Biochemist: The target is the [ribosomal protein bS18]-alanine N-acetyltransferase from Ruminococcus, and the binder is a nanobody.

Target sequence: MQQKVEIVPAAEADLPEILSLAKAAFPDPWTEQQFRQTMCCCYNRIWCARAAGEFCGYAAVSLAGDAVNLDDIAVAPAFRRQGIGRQLLDWAHRQFPENEFWLEVRESNAAAIALYESAGYRQVGFRKRYYRDPEEGAVLMTREVKKT

Starting design: EVQLQASGGGLVQAGGSLRLSCAASGRTDSIYYTAWFRQAPGKEREFVTAIDLITGITSYTDSVKGRFTISRDNAKNTVYLEMNSLKPEDTAVYYCATSERGSWRGFYKPGYYDYWGQGTQVTVSS

Structure prediction before any mutation:
Amino acid sequence: MQQKVEIVPAAEADLPEILSLAKAAFPDPWTEQQFRQTMCCCYNRIWCARAAGEFCGYAAVSLAGDAVNLDDIAVAPAFRRQGIGRQLLDWAHRQFPENEFWLEVRESNAAAIALYESAGYRQVGFRKRYYRDPEEGAVLMTREVKKT
Amino acid sequence: EVQLQASGGGLVQAGGSLRLSCAASGRTDSIYYTAWFRQAPGKEREFVTAIDLITGITSYTDSVKGRFTISRDNAKNTVYLEMNSLKPEDTAVYYCATSERGSWRGFYKPGYYDYWGQGTQVTVSS
């Protein structure tokens, strides 16, 4: 049975938990200043997932014209394998039902690629040397609007 | 090492048009999108527009939507900014910038860009 979560817009009070998870989840995470600037910007959305008040993960997107870019999605270690990553992804899709979604993912991240494929994303390109620390290429993936 | 050359600025009457160019040279196979920023006297550098060089997706700041168009010619490693219906408040030095990690999550911030062109002055008289 999937863990039931509440997904709400991130507030400044959520930053410590978001930052801690981002540092653990990504080799080159955003800084506190980058997250703070993003939270005040109309081109960005950040959401937190909580189960019975306990922080489970977050997702961040950027609005780029008619497309939405999935910038970050991460689930706290204690809550992994409970469907929360998919719930965050589905939540983001429901907030922008008329938009294509785009993302980049490390080519070595088979688990994330499989998650995105299960959610209707397909691999459509590649960016050489996109990531740093370590340097690595990125798979480019897109999810088309469902009406198509 | 990527070098960017911004050009095409000038003096124009309000309502007029200009076309800016940003030509890239050097190690260009690892840059993924190009943005235009502008800086008016006494103000901070601000985001104008960006284009993803692979997907063609574009974004614009609200004040230029419908008036400015960013486009690319990948064969020439050049990005263009068509500026129409120019207003005195568009007066600024315009800079192009590009990023090897070109994430849309920070595309409006100068600090996300690895390489910068020299500015080109745009002056719009009333």

How does the nanobody sit?

Structural biologist: Every structure and binding effect here is inferred by computation rather than observed. Numbering is sequential, not by an antibody scheme. In the nanobody's CDR1 loop, Y32 lies against target R127, K128 and Y130. In CDR2, T55 and I57 meet target W102. CDR3 spreads widely, with R105 pairing with target D72, F107 and Y108 covering target C41, Y43 and N44, and K109 resting on target Q37.

Biochemist: What does R to I at position 105 do?

Structural biologist: Predicted affinity is about the same, so the starting design stays. Isoleucine keeps arginine's contacts with target W30 and D71, but loses the salt bridge to D72 and the backbone hydrogen bond to S62. Those polar links seem to add little overall.

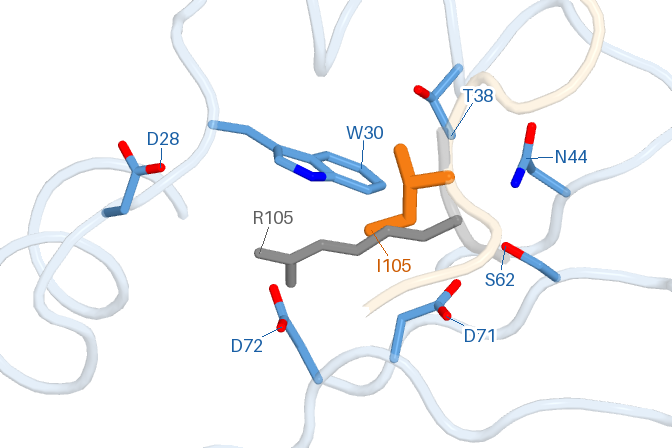
R to I at position 105, with the old side chain gray, the new one orange and target residues, including W30, D71 and D72, blue. These views use one predicted model apiece and draw its polar contacts as dashes; the description keeps to bonds found in a majority of the models.

Biochemist: And I to A at position 57, with R to Q at position 101?

Structural biologist: Predicted binding is weaker. Binder I57 lay against target A64, A67 and W102, while binder R101 formed a salt bridge with target D28. The mutant cannot be placed reliably, so its contacts are unknown, and either substitution could be responsible.

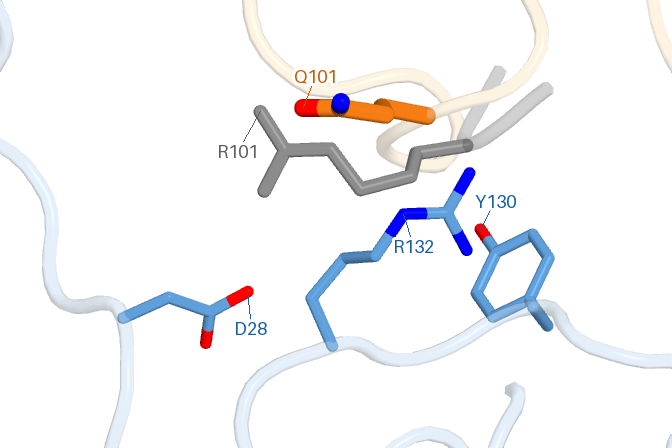
R to Q at position 101, with target D28, Y130 and R132.

Biochemist: What about S to W at position 30 and S to T at position 59?

Structural biologist: The modelled interface improves, making this the best design so far. In CDR1, serine only grazed target R129, whereas tryptophan rests against it, and a broad aromatic face generally suits arginine. In CDR2, threonine keeps serine's contact with target A64. Both substitutions carry forward, though their contributions cannot be separated.

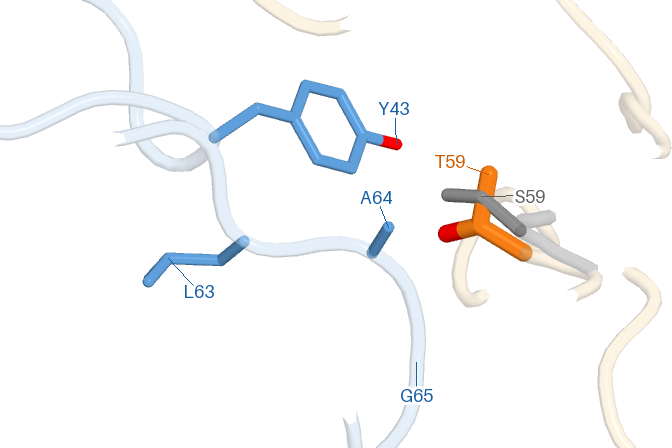
S to T at position 59, with target Y43, L63, A64 and G65.

Biochemist: How does F to Y at position 107 fare?

Structural biologist: It is about level by the score, so phenylalanine stays. Tyrosine still meets target Y43, adds contacts with L63 and A64, and hydrogen-bonds to the L63 backbone. Binder K109 meanwhile loses its contact with target Q37, which may offset the gains.

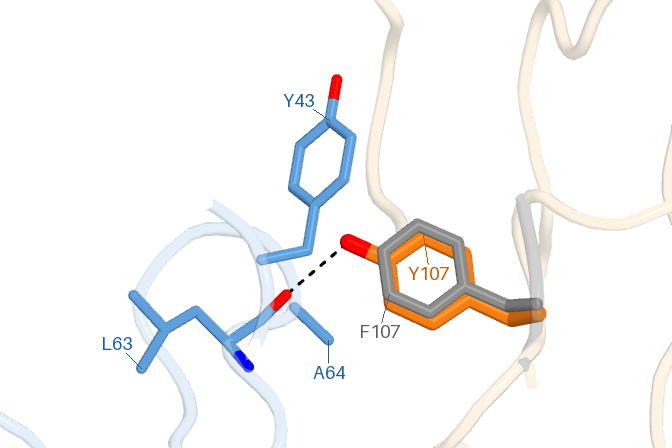
F to Y at position 107, with target Y43, L63 and A64.

Biochemist: What happens with K to L at position 109?

Structural biologist: Predicted affinity is much higher, and leucine joins the best design so far. Both side chains lie against target Q37, so the contacts alone don't explain the gain. Leucine may cover that neutral helix residue without the cost of partly burying a charge.

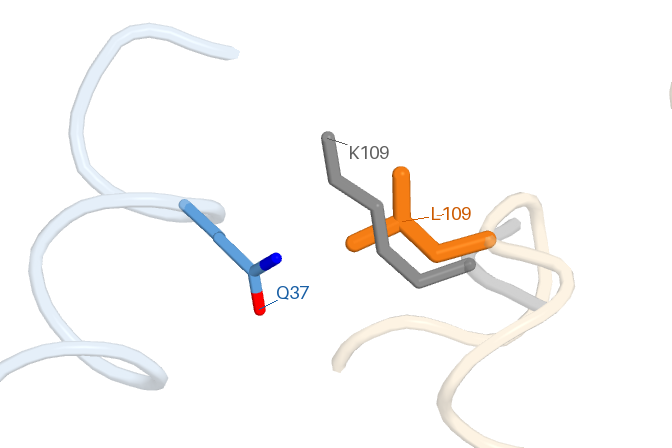
K to L at position 109, with target Q37.

Biochemist: And R to A at position 101?

Structural biologist: Predicted binding is essentially unchanged, and arginine stays. In this design it sits near target R132, another positive charge. Alanine removes that pairing and only brushes target Y130, while binder Y33 and W104 gain hydrogen bonds to target Y130 and S62, respectively. The long side chain appears dispensable here.

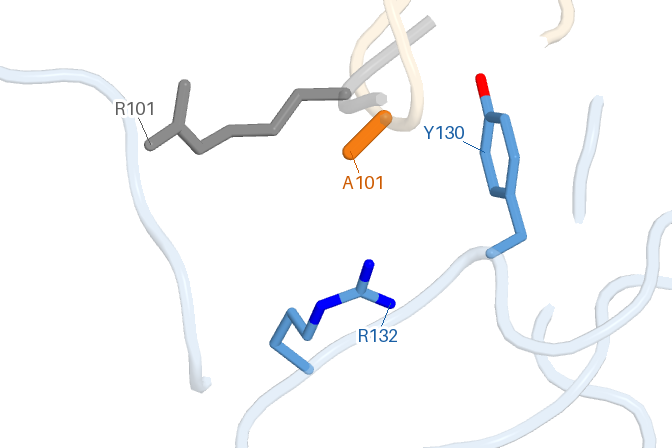
R to A at position 101, with target Y130 and R132.

Biochemist: What comes of T to R at position 55, with L to T at position 109?

Structural biologist: The modelled interface deteriorates sharply. Arginine keeps the contacts with target W102 and L140 and hydrogen-bonds to N69, but brings positive charge close to target R127. The shorter threonine at 109 almost loses target Q37. Repulsion, lost packing or both could account for the drop.

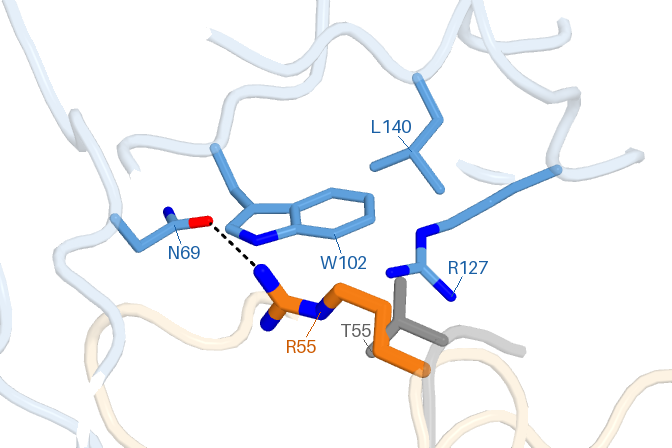
T to R at position 55, with target N69, W102, R127 and L140.

Biochemist: How about F to L at position 107 and Y to H at position 108?

Structural biologist: That mutant is far inferior by the score. Leucine gives up phenylalanine's contact with target Y43 and finds no stable partner. Histidine still touches Y43, but lacks tyrosine's contact with target C41 and hydrogen bond to N44. This patch probably prefers the larger aromatic pair, although CDR2 contacts also shift.

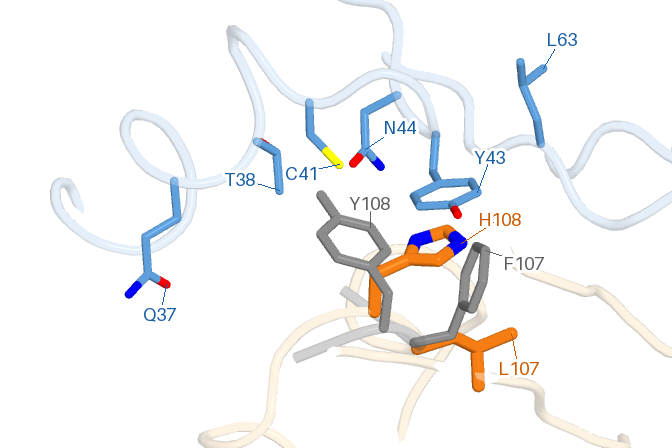
F to L at position 107 and Y to H at position 108, with target C41, Y43 and N44.

Biochemist: Suppose Y to H at position 108 comes with T to A at position 55?

Structural biologist: Predicted affinity is lower. This time histidine retains tyrosine's contacts with target C41, Y43 and N44. Alanine still touches target W102 but no longer reaches L140. That loss may matter, or the smaller histidine ring may fill its site less well; neither substitution is isolated.

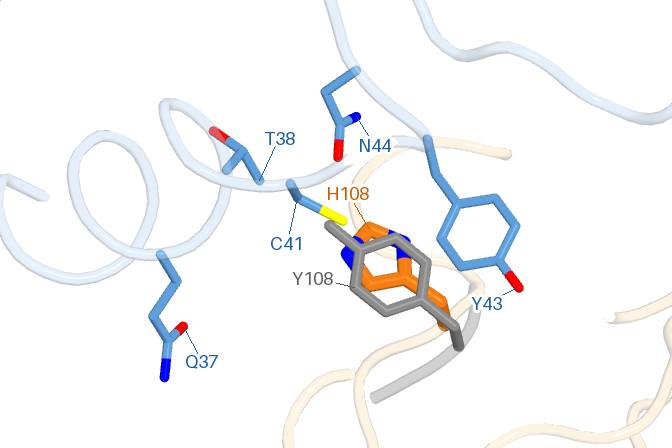
Y to H at position 108, with target C41, Y43 and N44.

Biochemist: What about I to L at position 54, with G to D at position 106?

Structural biologist: This gives weaker predicted binding. Leucine keeps target R127 and adds L140, which binder T55 loses. Glycine lightly touched target W30, T38 and N44, whereas aspartate only skims Q34. Binder Y33 also loses its hydrogen bond to target E104. A charged side chain may fit poorly where glycine sat, but the rearranged CDR2 contacts could also be responsible.

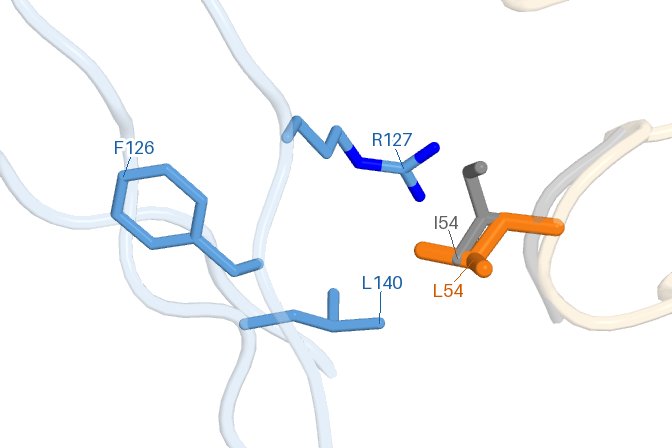
I to L at position 54, with target F126, R127 and L140.

Biochemist: And Y to F at position 33?

Structural biologist: Predicted binding is stronger, and this becomes the best design so far. The CDR1 tyrosine hydrogen-bonded to target E104 and R127, while phenylalanine simply lies against R127. Binder W30 also gains contact with target K128. Perhaps the hydroxyl's bonds did not repay the cost of removing it from water.

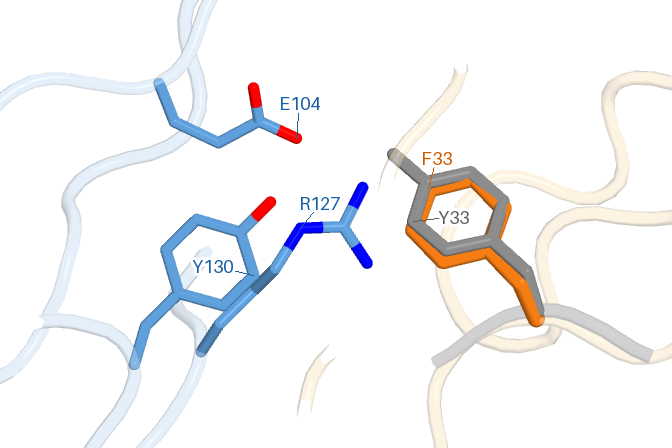
Y to F at position 33, with target E104, R127 and Y130.

Biochemist: What do Y to E at position 32 and R to E at position 101 do?

Structural biologist: Together they lower predicted affinity. The glutamates form salt bridges with target R127 and R132, respectively. However, tyrosine's contact with target Y130 and hydrogen bond to the K128 backbone disappear. So do the links arginine makes in the best design so far, including hydrogen bonds to the target backbone at R129 and Y130 and a salt bridge to E135. Matching charges apparently cannot replace that fit.

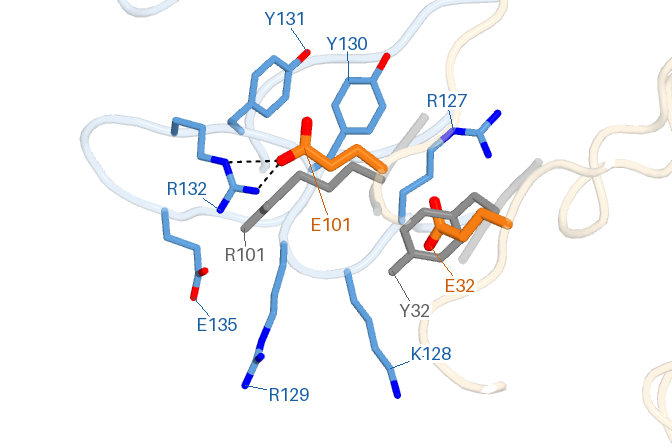
Y to E at position 32 and R to E at position 101, with target R127 through R132 and E135.

Biochemist: How does F to A at position 33 compare?

Structural biologist: It is inferior by the score. Alanine loses the ring's contact with target R127 and makes no lasting replacement, while binder W30, I54 and Y112 also lose contacts. Taken with the tyrosine result, this suggests the ring is useful and the hydroxyl is not.

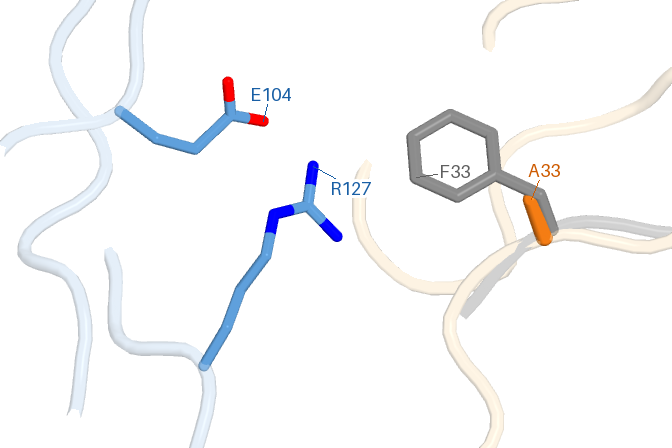
F to A at position 33, with target E104 and R127.

Biochemist: And L to F at position 109?

Structural biologist: The modelled interface deteriorates. Phenylalanine meets target Q37 as leucine does, but binder Y112 loses its hydrogen bond to that residue. Being hydrophobic seems insufficient, and the bulkier, rigid ring may disturb its neighbours.

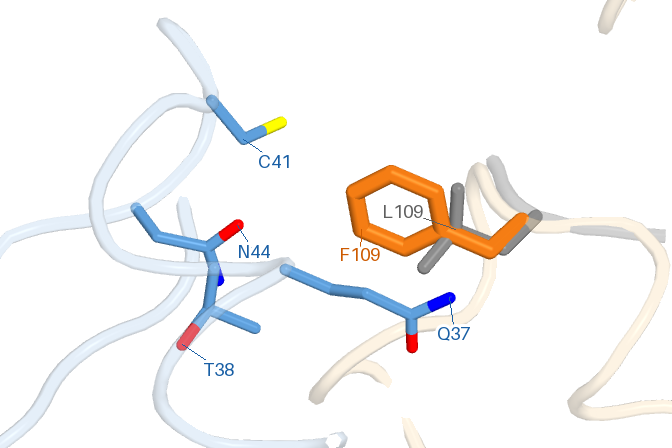
L to F at position 109, with target Q37, T38, C41 and N44.

Biochemist: What about T to W at position 55?

Structural biologist: Predicted binding is much weaker. Tryptophan keeps threonine's contact with target W102 and adds L140, but binder F33, I54 and I57 lose their respective contacts with target R127, L140 and A67. The large ring probably makes room for itself at their expense.

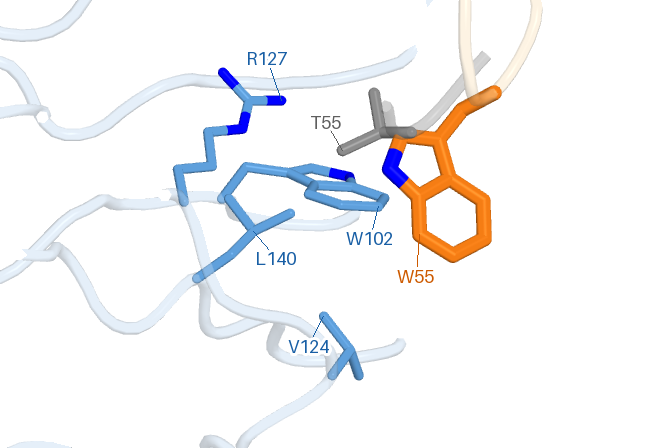
T to W at position 55, with target W102, V124, R127 and L140.

Biochemist: Which design is best overall?

Structural biologist: The one combining S to W at position 30, Y to F at position 33, S to T at position 59 and K to L at position 109. Its predicted affinity is far higher than the starting design's, and its interface is modelled with confidence.

Final design: EVQLQASGGGLVQAGGSLRLSCAASGRTDWIYFTAWFRQAPGKEREFVTAIDLITGITTYTDSVKGRFTISRDNAKNTVYLEMNSLKPEDTAVYYCATSERGSWRGFYLPGYYDYWGQGTQVTVSS

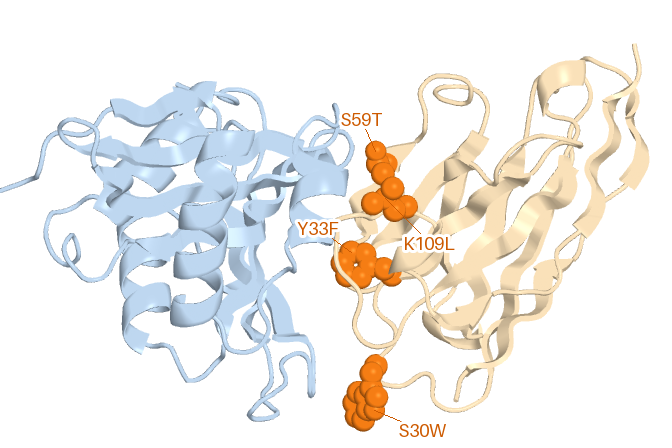
The final complex, with the target pale blue, the binder pale orange and side chains that differ from the start as orange spheres.

Biochemist: So what does this target want from a binder?

Structural biologist: The predictions most clearly favor a medium-sized aliphatic side chain, leucine, at binder position 109 against target Q37, and a ring without a hydroxyl at 33 against target R127. They also favor binder W30, against target K128 and R129, together with binder T59, beside target A64.

Paired substitutions suggest keeping large aromatics at binder 107 and 108 around target Y43, tyrosine at 32 by target Y130, isoleucine at 57 by target W102, and binder I54 and G106. The binder's arginines at 101 and 105 seem more tolerant, at least where replaced singly.

The predictions favor compact threonine at binder 55 and disfavor great bulk there, phenylalanine at 109, losing the ring at 33, and glutamates together at 32 and 101. Overall, they appear to reward side chains that fit without displacing their neighbours more than extra hydrogen bonds or salt bridges.